# Refining a minibinder against a Bacteroidales peptidase domain protein

The target is a Peptidase S24/S26A/S26B/S26C domain-containing protein from Bacteroidales.

Target sequence: MKTTRISIPNEIMLGSVRDLIKEGHSVVIMTKGLSMLPFIEGKKDSVLLVKPEGLKRGDIALAEVAPDKYVLHRVLEVNEGKVILKGDGNYRGQEICPLKKVAGKVKEVQHMDGSISDPQSPGQMRRWQRWMGIPAIVRRYYLAFYRRIKRITP

Starting minibinder: QEDLELDNFEKIKPDKDALIVYQAKDGGYIYTLIFKLENDIVKTTGYSRKENSKEKEAARFYFDF

The two are predicted to dock like this:
């Protein structure tokens, strides 16, 4: 007997998550999607979201980048009330949104094996910086291979 | 493992142990997602059941980014 997996369009539920964070709650959600590979593995990892106070480069933010469109992406820059974001697993494209449209930030990634990653820890920052230093085309092929292995391995 | 994408979730009145409850019906099943405060952190839990049964089965809910 298998456990049913339910995928929910983010516009339906993320208003509730945003509102809970505004009320001062920390919120854990399990993610789907591939845009934060290899740092957040969809369908396996969860994220602990908190108020986005002190948002800075290297944070992972939940942001409304267009009407009813949310991303959970890496902050590349915070400048004059604007935030530039990019998915770690995306080889093209960035998002820009007002700082006030950032609903939360990831305090920690909770991995399926029980380990915890802080995106701002020195080790994680070095890992992220090395990843982003790899040419986008190489990252694209690496992630295609990574996804193929994950589909083959039960 | 069966993967479903459901877009017909609606908020329903939470019981006393839940902050927010979403529910959707599909194929004779009712899928329930609960936001619940545990040790000062809001967490989600989910289950499914047949419409004419009180027996719950575990269901995992993913937020699609």
């Amino acid at each position: 007997m298998k456990t049913t997996r339910i995928s929910i369009p983010n516009e339906i539920m993320l208003g509730s998550v945003r509102d809970l964070i505004k009320e001062g709650h920390s919120v854990v959600i399990m993610t789907k999607g591939l845009s934060m590979l290899p740092f957040i593995e969809g369908k396996k990892d969860s994220v602990l979201l908190v108020k986005p106070e002190g948002l800075k480069r290297g944070d992972i933010a939940l942001a409304e980048v267009a009407p009813d469109k949310y991303v959970l992406h890496r902050v590349l820059e915070v400048n004059e009330g604007k935030v530039i974001l990019k998915g770690d697993g995306n080889y093209r494209g960035q998002e820009i949104c007002p700082l006030k449209k950032v609903a939360g930030k990831v305090k920690e990634v909770q991995h399926m094996d029980g380990s915890i990653s802080d995106p701002q820890s020195p080790g994680q920052m070095r890992r992220w910086q090395r990843w982003m230093g790899i040419p986008a085309i190489v990252r694209r092929y690496y992630l295609a291979f990574y996804r193929r292995i994950k589909r083959i391995t039960p | 493992q069966e993967d479903l994408e459901l877009d017909n979730f609606e908020k329903i009145k939470p019981d006393k142990d839940a902050l927010i409850v979403y529910q959707a019906k599909d194929g004779g099943y009712i899928y329930t997602l609960i936001f619940k405060l545990e040790n000062d952190i809001v967490k989600t839990t989910g289950y499914s059941r047949k419409e004419n049964s009180k027996e719950k089965e575990a269901a995992r809910f993913y937020f699609d980014f």

All structures and binding effects here are computed predictions, not experimental measurements.

## The edge of the target's first strand

Round 1 tests R60I in the binder's last strand. R60 touches target T3, forms backbone hydrogen bonds with target T4 and I6, and lies near the like-charged target R5. The variant ranks better and becomes the incumbent, the design that subsequent rounds build on. Isoleucine keeps those contacts, and probably helps by removing repulsion while suiting a strand.

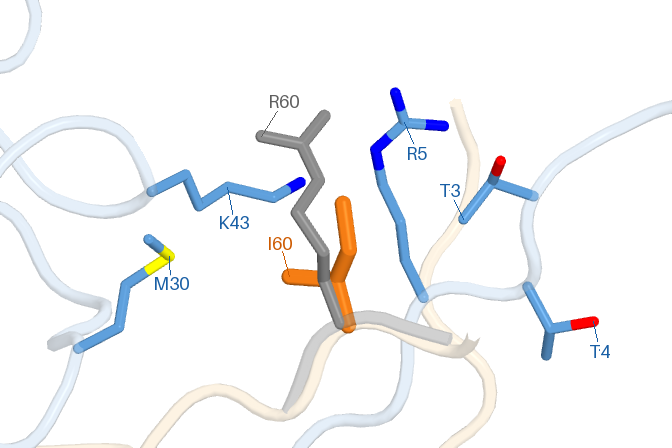
R60I near target T3, T4 and R5, with the old side chain gray, the new one orange and target residues blue. Dashes in these pictures mark polar contacts in a single prediction; some don't hold up in repeat predictions, and the text doesn't count them.

## Around the target's L20 and H25

Round 2 tries L19Y, at a binder strand position that only grazes target L20 and H25. It ranks worse. Tyrosine rests against both residues, so the added contact does not explain the loss.

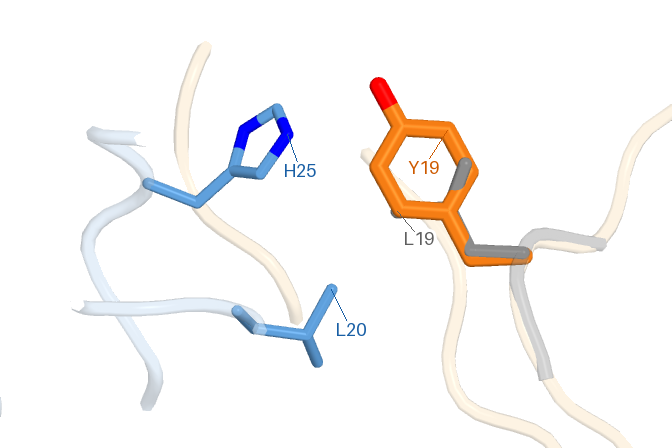
L19Y with target L20 and H25.

Round 3 combines L19K/L33F/A59V. Besides L19, this replaces L33, which touches target M13, and A59, which brushes target T3, T4 and I6. The ranking is about the same, and the incumbent stays. K19 meets target L20 and H25, F33 adds target I8, and V59 settles against target T4 and I6. These gains may matter little or may offset hidden costs.

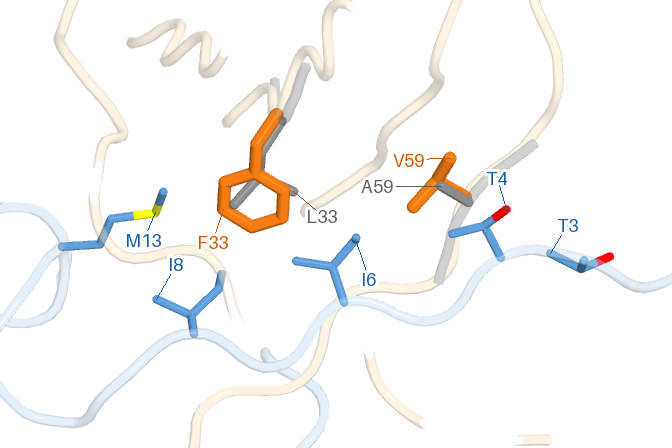
A59V and L33F with target T3, T4, I6, I8 and M13.

In round 4, V42N replaces a valine that touches target H25 and V27 and pairs its backbone with target S26 and V28. This ranks far worse. Asparagine retains the pairing and hydrogen-bonds to target H25, but its amide lies against target L20 and V27. Burying a polar group in that greasy patch is the likely cost.

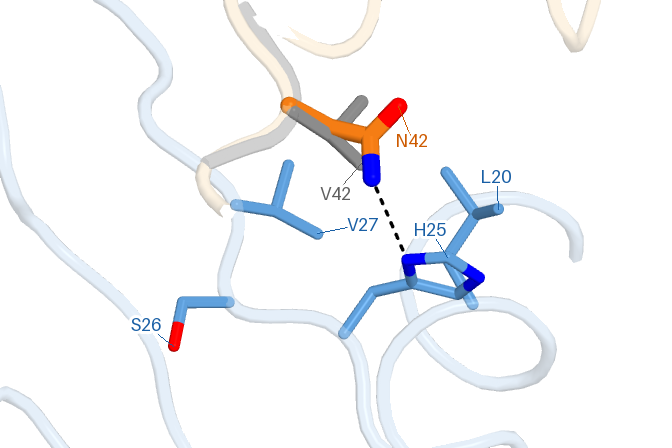
V42N with target L20, H25, S26 and V27.

## The binder's tail and its surroundings

Round 5 introduces I41A/Y62W/F65Y. I41 covers target S26, V28 and L48, while Y62 pairs with target I6 and I8 and touches target R5, M30, T31, K32 and K43. F65 nestles among target L14, I29, T31, L62, Y70, V71 and L72. Together the substitutions rank far worse. A41 keeps only target S26, W62 loses target I8, M30 and T31, and Y65 leaves target L14, I29, L62 and Y70. Lost hydrophobic packing is plausible, though no single substitution can be blamed.

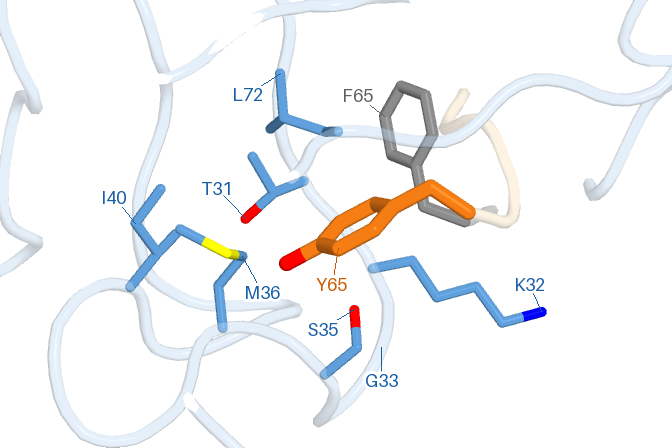
F65Y with target T31, K32, G33 and L72.

Round 6 returns, with L19S, to the leucine at the fringe of target L20 and H25. The design ranks worse. Serine makes no lasting target contact. Since tyrosine also lost ground, leucine may be supporting the binder's own fold.

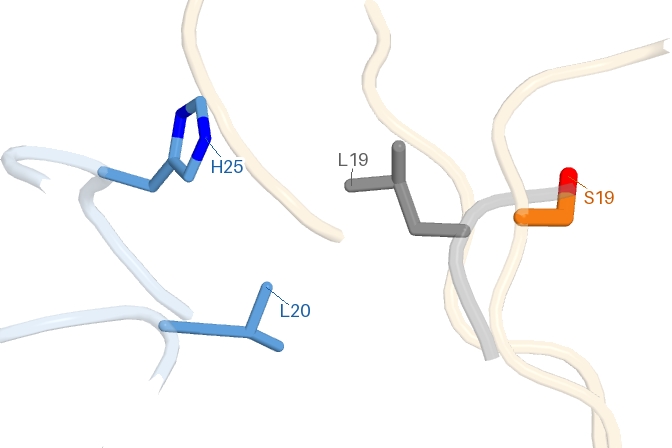
L19S with target L20 and H25.

## The binder's two terminal strands

Round 7 tests D3E/Y62F/D64E. D3 forms salt bridges with target K32 and K43, and Y62 lies between target R5 and M30. D64 touches target K32 and hydrogen-bonds through the backbone to target I8 and N10. The combination ranks better and becomes the incumbent.

E3 keeps its salt bridges, touches target R5 and hydrogen-bonds to target S7. F62 keeps most of tyrosine's contacts, and E64 adds target S7, I8 and P9 packing and a salt bridge to target K32. Longer acids may reach this basic surface more easily, but the credit belongs to the set.

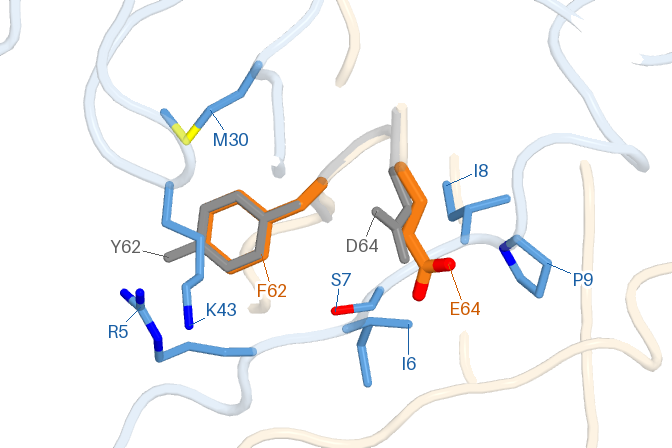
Y62F and D64E with target R5, S7, I8, P9, M30 and K43.

Round 8 makes F9Y, adding a hydroxyl to a ring that sits against target I6, I12 and M13. It ranks worse. Y9 loses target I6, suggesting that this nonpolar patch accommodates the hydroxyl poorly.

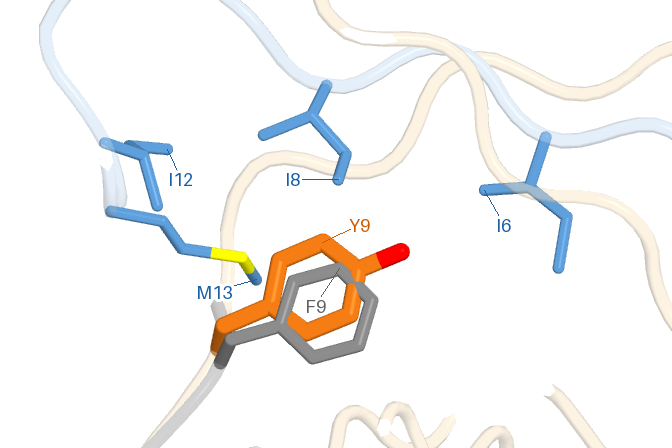
F9Y with target I6, I8, I12 and M13.

Round 9 brings E2A/L6A/L37M. Binder E2 has a backbone bond to target R5, L6 touches target I6 and pairs with target S7, and L37 skims target H25. The result ranks worse. M37 makes fuller contact with target H25, but both alanines only brush the target. A loosened first strand in the binder could account for the drop.

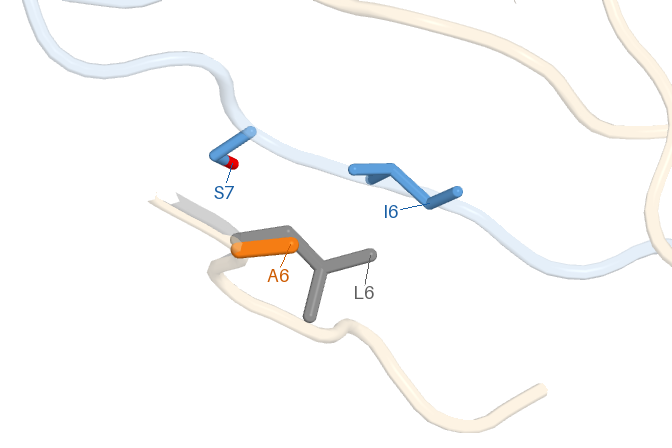
L6A with target I6 and S7.

Round 10 tries E3K/F35Y/F61E. E3 bridges to target K32 and K43, F35 covers target V17 and L20, and F61 rests on target I6 and I8. This set ranks far worse. K3 faces the like-charged target K43, Y35 trades target V17 for M13, and E61 scarcely reaches target I6 and M30. Repulsion and lost nonpolar packing may both contribute.

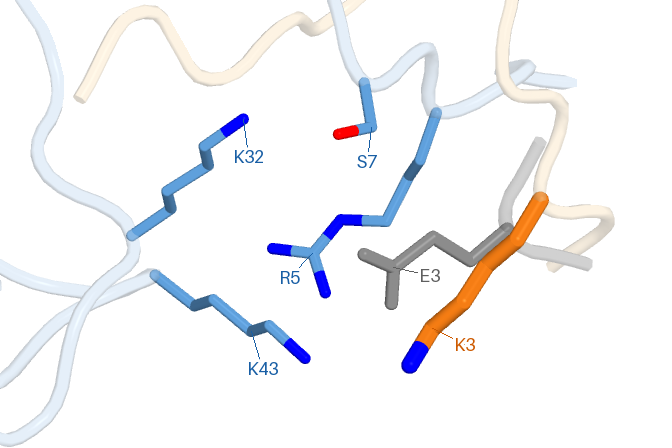
E3K with target R5, S7, K32 and K43.

In round 11, Y22W/F61Q/F65K changes three aromatic residues. Y22 touches target M13 and hydrogen-bonds to target S16, F61 covers target I6 and I8, and F65 fills the pocket around target L14 and L72. The variant ranks worse. W22 keeps its hydrogen bond but shifts to target I12. Q61 now pairs with target T4 and I6, and K65 with target I8. The strand seems to slip out of register, taking residue 65 out of the pocket.

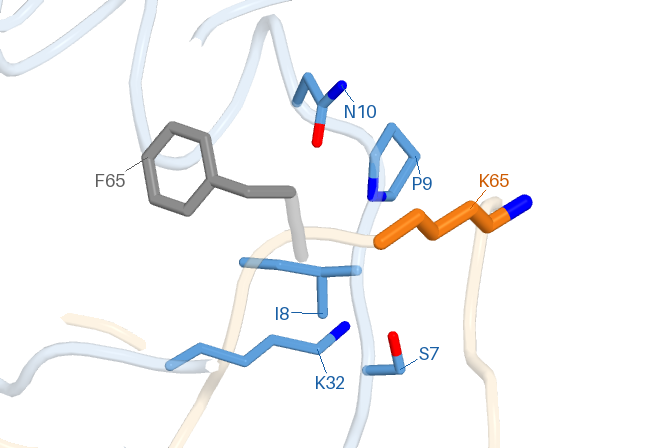
F65K with target S7, I8, P9, N10 and K32, the old binder laid onto the new pose.

Round 12 tests L4A, where leucine touches target I6 and pairs its backbone with target R5 and S7. Alanine ranks worse. The pairing survives but the contact with target I6 disappears, so the side chain probably matters in its own right.

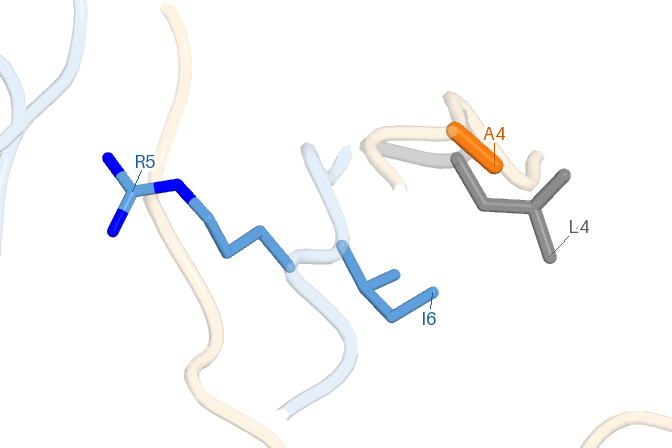
L4A with target R5 and I6.

Round 13 applies E3D/Y22K/F65H, altering the acid beside target K32 and K43, the ring on target M13 and S16, and the pocket-filling phenylalanine. It ranks far worse. The model cannot place this binder reliably, so its contacts offer no explanation. Aspartate served at position 3 in earlier incumbents, which makes the other substitutions likelier suspects.

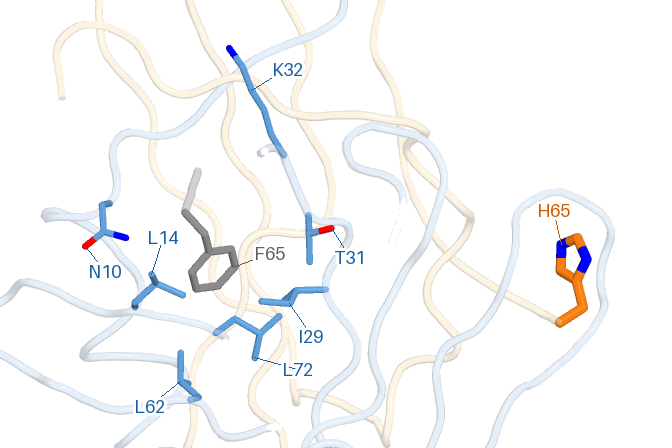
F65H with target L14, I29, T31, L62 and L72, the variant laid onto the earlier design's pose.

Round 14 makes L6I, at the binder leucine that touches target I6 and pairs with target S7. The ranking is essentially unchanged, and leucine stays. Isoleucine preserves both interactions, so either shape seems adequate.

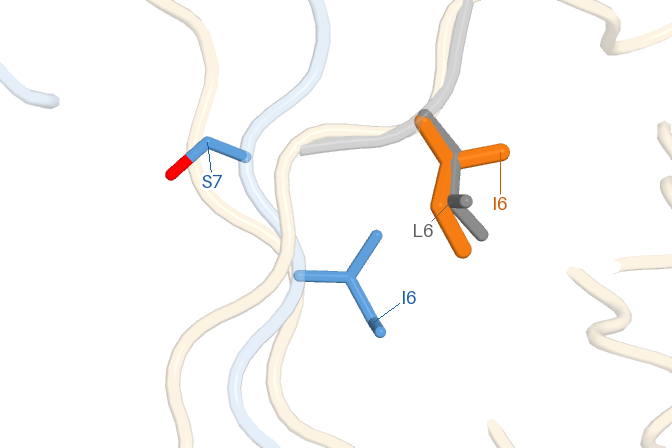
L6I with target I6 and S7.

Round 15 tests E3R alone, replacing the glutamate that engages target R5, S7, K32 and K43. It ranks far worse. Arginine still touches target R5 but loses the hydrogen bond and salt bridges. As with lysine in round 10, positive charge appears ill suited to this basic cluster.

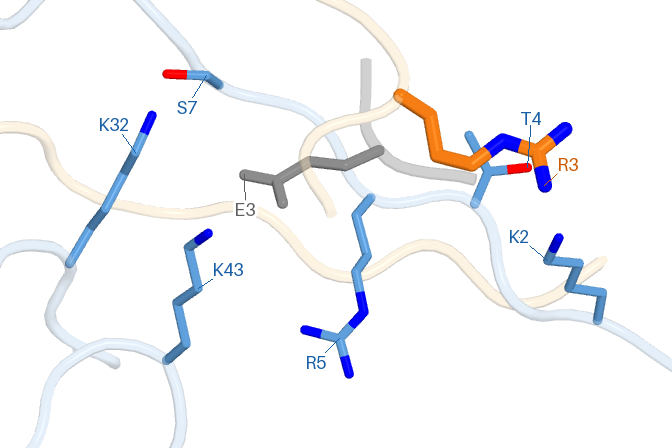
E3R with target R5, S7, K32 and K43.

## Side chains along the binder's last strand

Round 16 tries E64K. E64 lies along target S7, I8 and P9 and forms a salt bridge with target K32. The variant ranks about the same, leaving the incumbent in place. Lysine retains only the backbone bonds to target I8 and N10. The salt bridge therefore seems dispensable, and D64E may have contributed little in round 7.

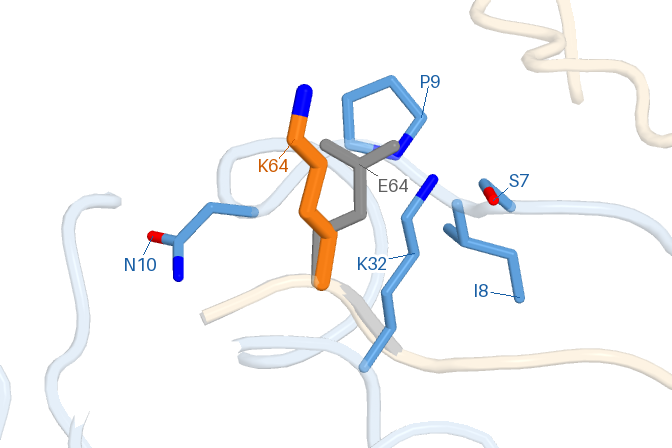
E64K with target S7, I8, P9, N10 and K32.

Round 17 introduces F63Y. F63 sits among target I8, M13, L14 and I29 and pairs its backbone with target M30 and K32. Tyrosine ranks far worse. It keeps only target M13 and I29, and the pairing is lost. The hydroxyl probably fits poorly in this hydrophobic site and displaces the strand.

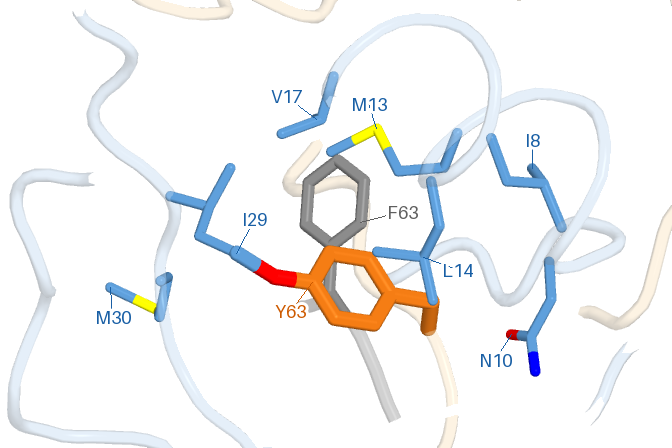
F63Y with target I8, M13, L14, I29 and M30.

Round 18 makes F62E, replacing the ring that lies against target R5, M30, K32 and K43. This ranks worse. Glutamate keeps the backbone pairing and gains a salt bridge to target R5, but loses target K32, as does binder E3. A phenyl-sized ring may cover these long side chains better than an acid does.

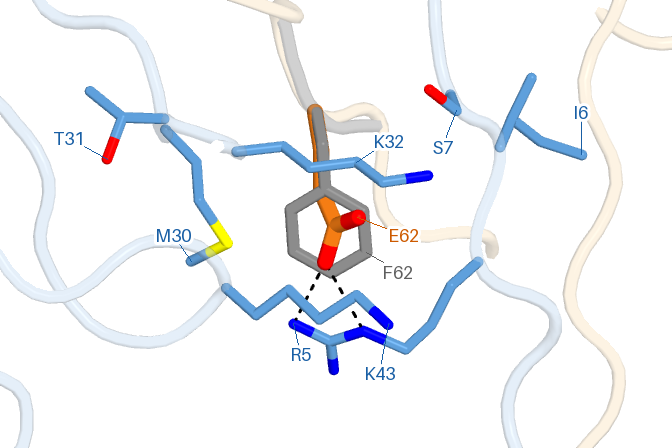
F62E with target R5, M30, K32 and K43.

## What the target wants

The best design is the round 7 incumbent, carrying D3E/R60I/Y62F/D64E. It ranks far better than the start, and its interface is predicted with confidence.

Final sequence: QEELELDNFEKIKPDKDALIVYQAKDGGYIYTLIFKLENDIVKTTGYSRKENSKEKEAAIFFFEF

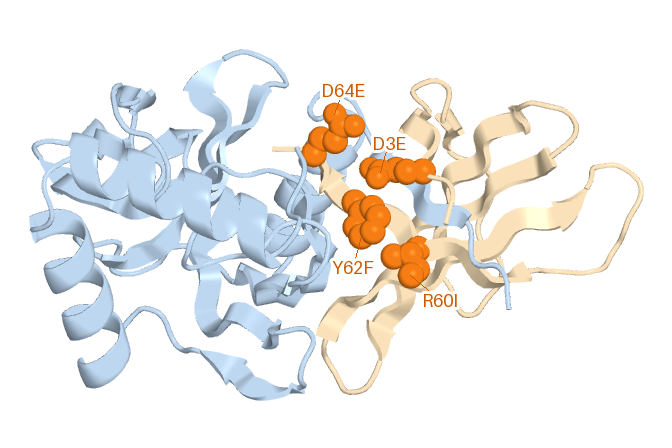
The final complex, target pale blue and binder pale orange, with side chains that differ from the start as orange spheres.

The predictions favor backbone pairing through the binder's terminal strands and V42, backed by nonpolar side chains. Keep binder F63 against target M13, L14 and I29, V42 against target V27, and L4, F9 and leucine or isoleucine at position 6 around target I6. Binder F61 and F65 also look valuable, though they were changed only in combinations.

Near the target's basic residues, the predictions favor an acid at binder position 3, isoleucine over arginine at 60, and phenylalanine over glutamate at 62. Position 64 tolerates either charge, and leucine remains a sound choice at 19. They disfavor positive charge at 3, hydroxyls on the rings at 9 and 63, a polar amide at 42, and trimming L4 to alanine.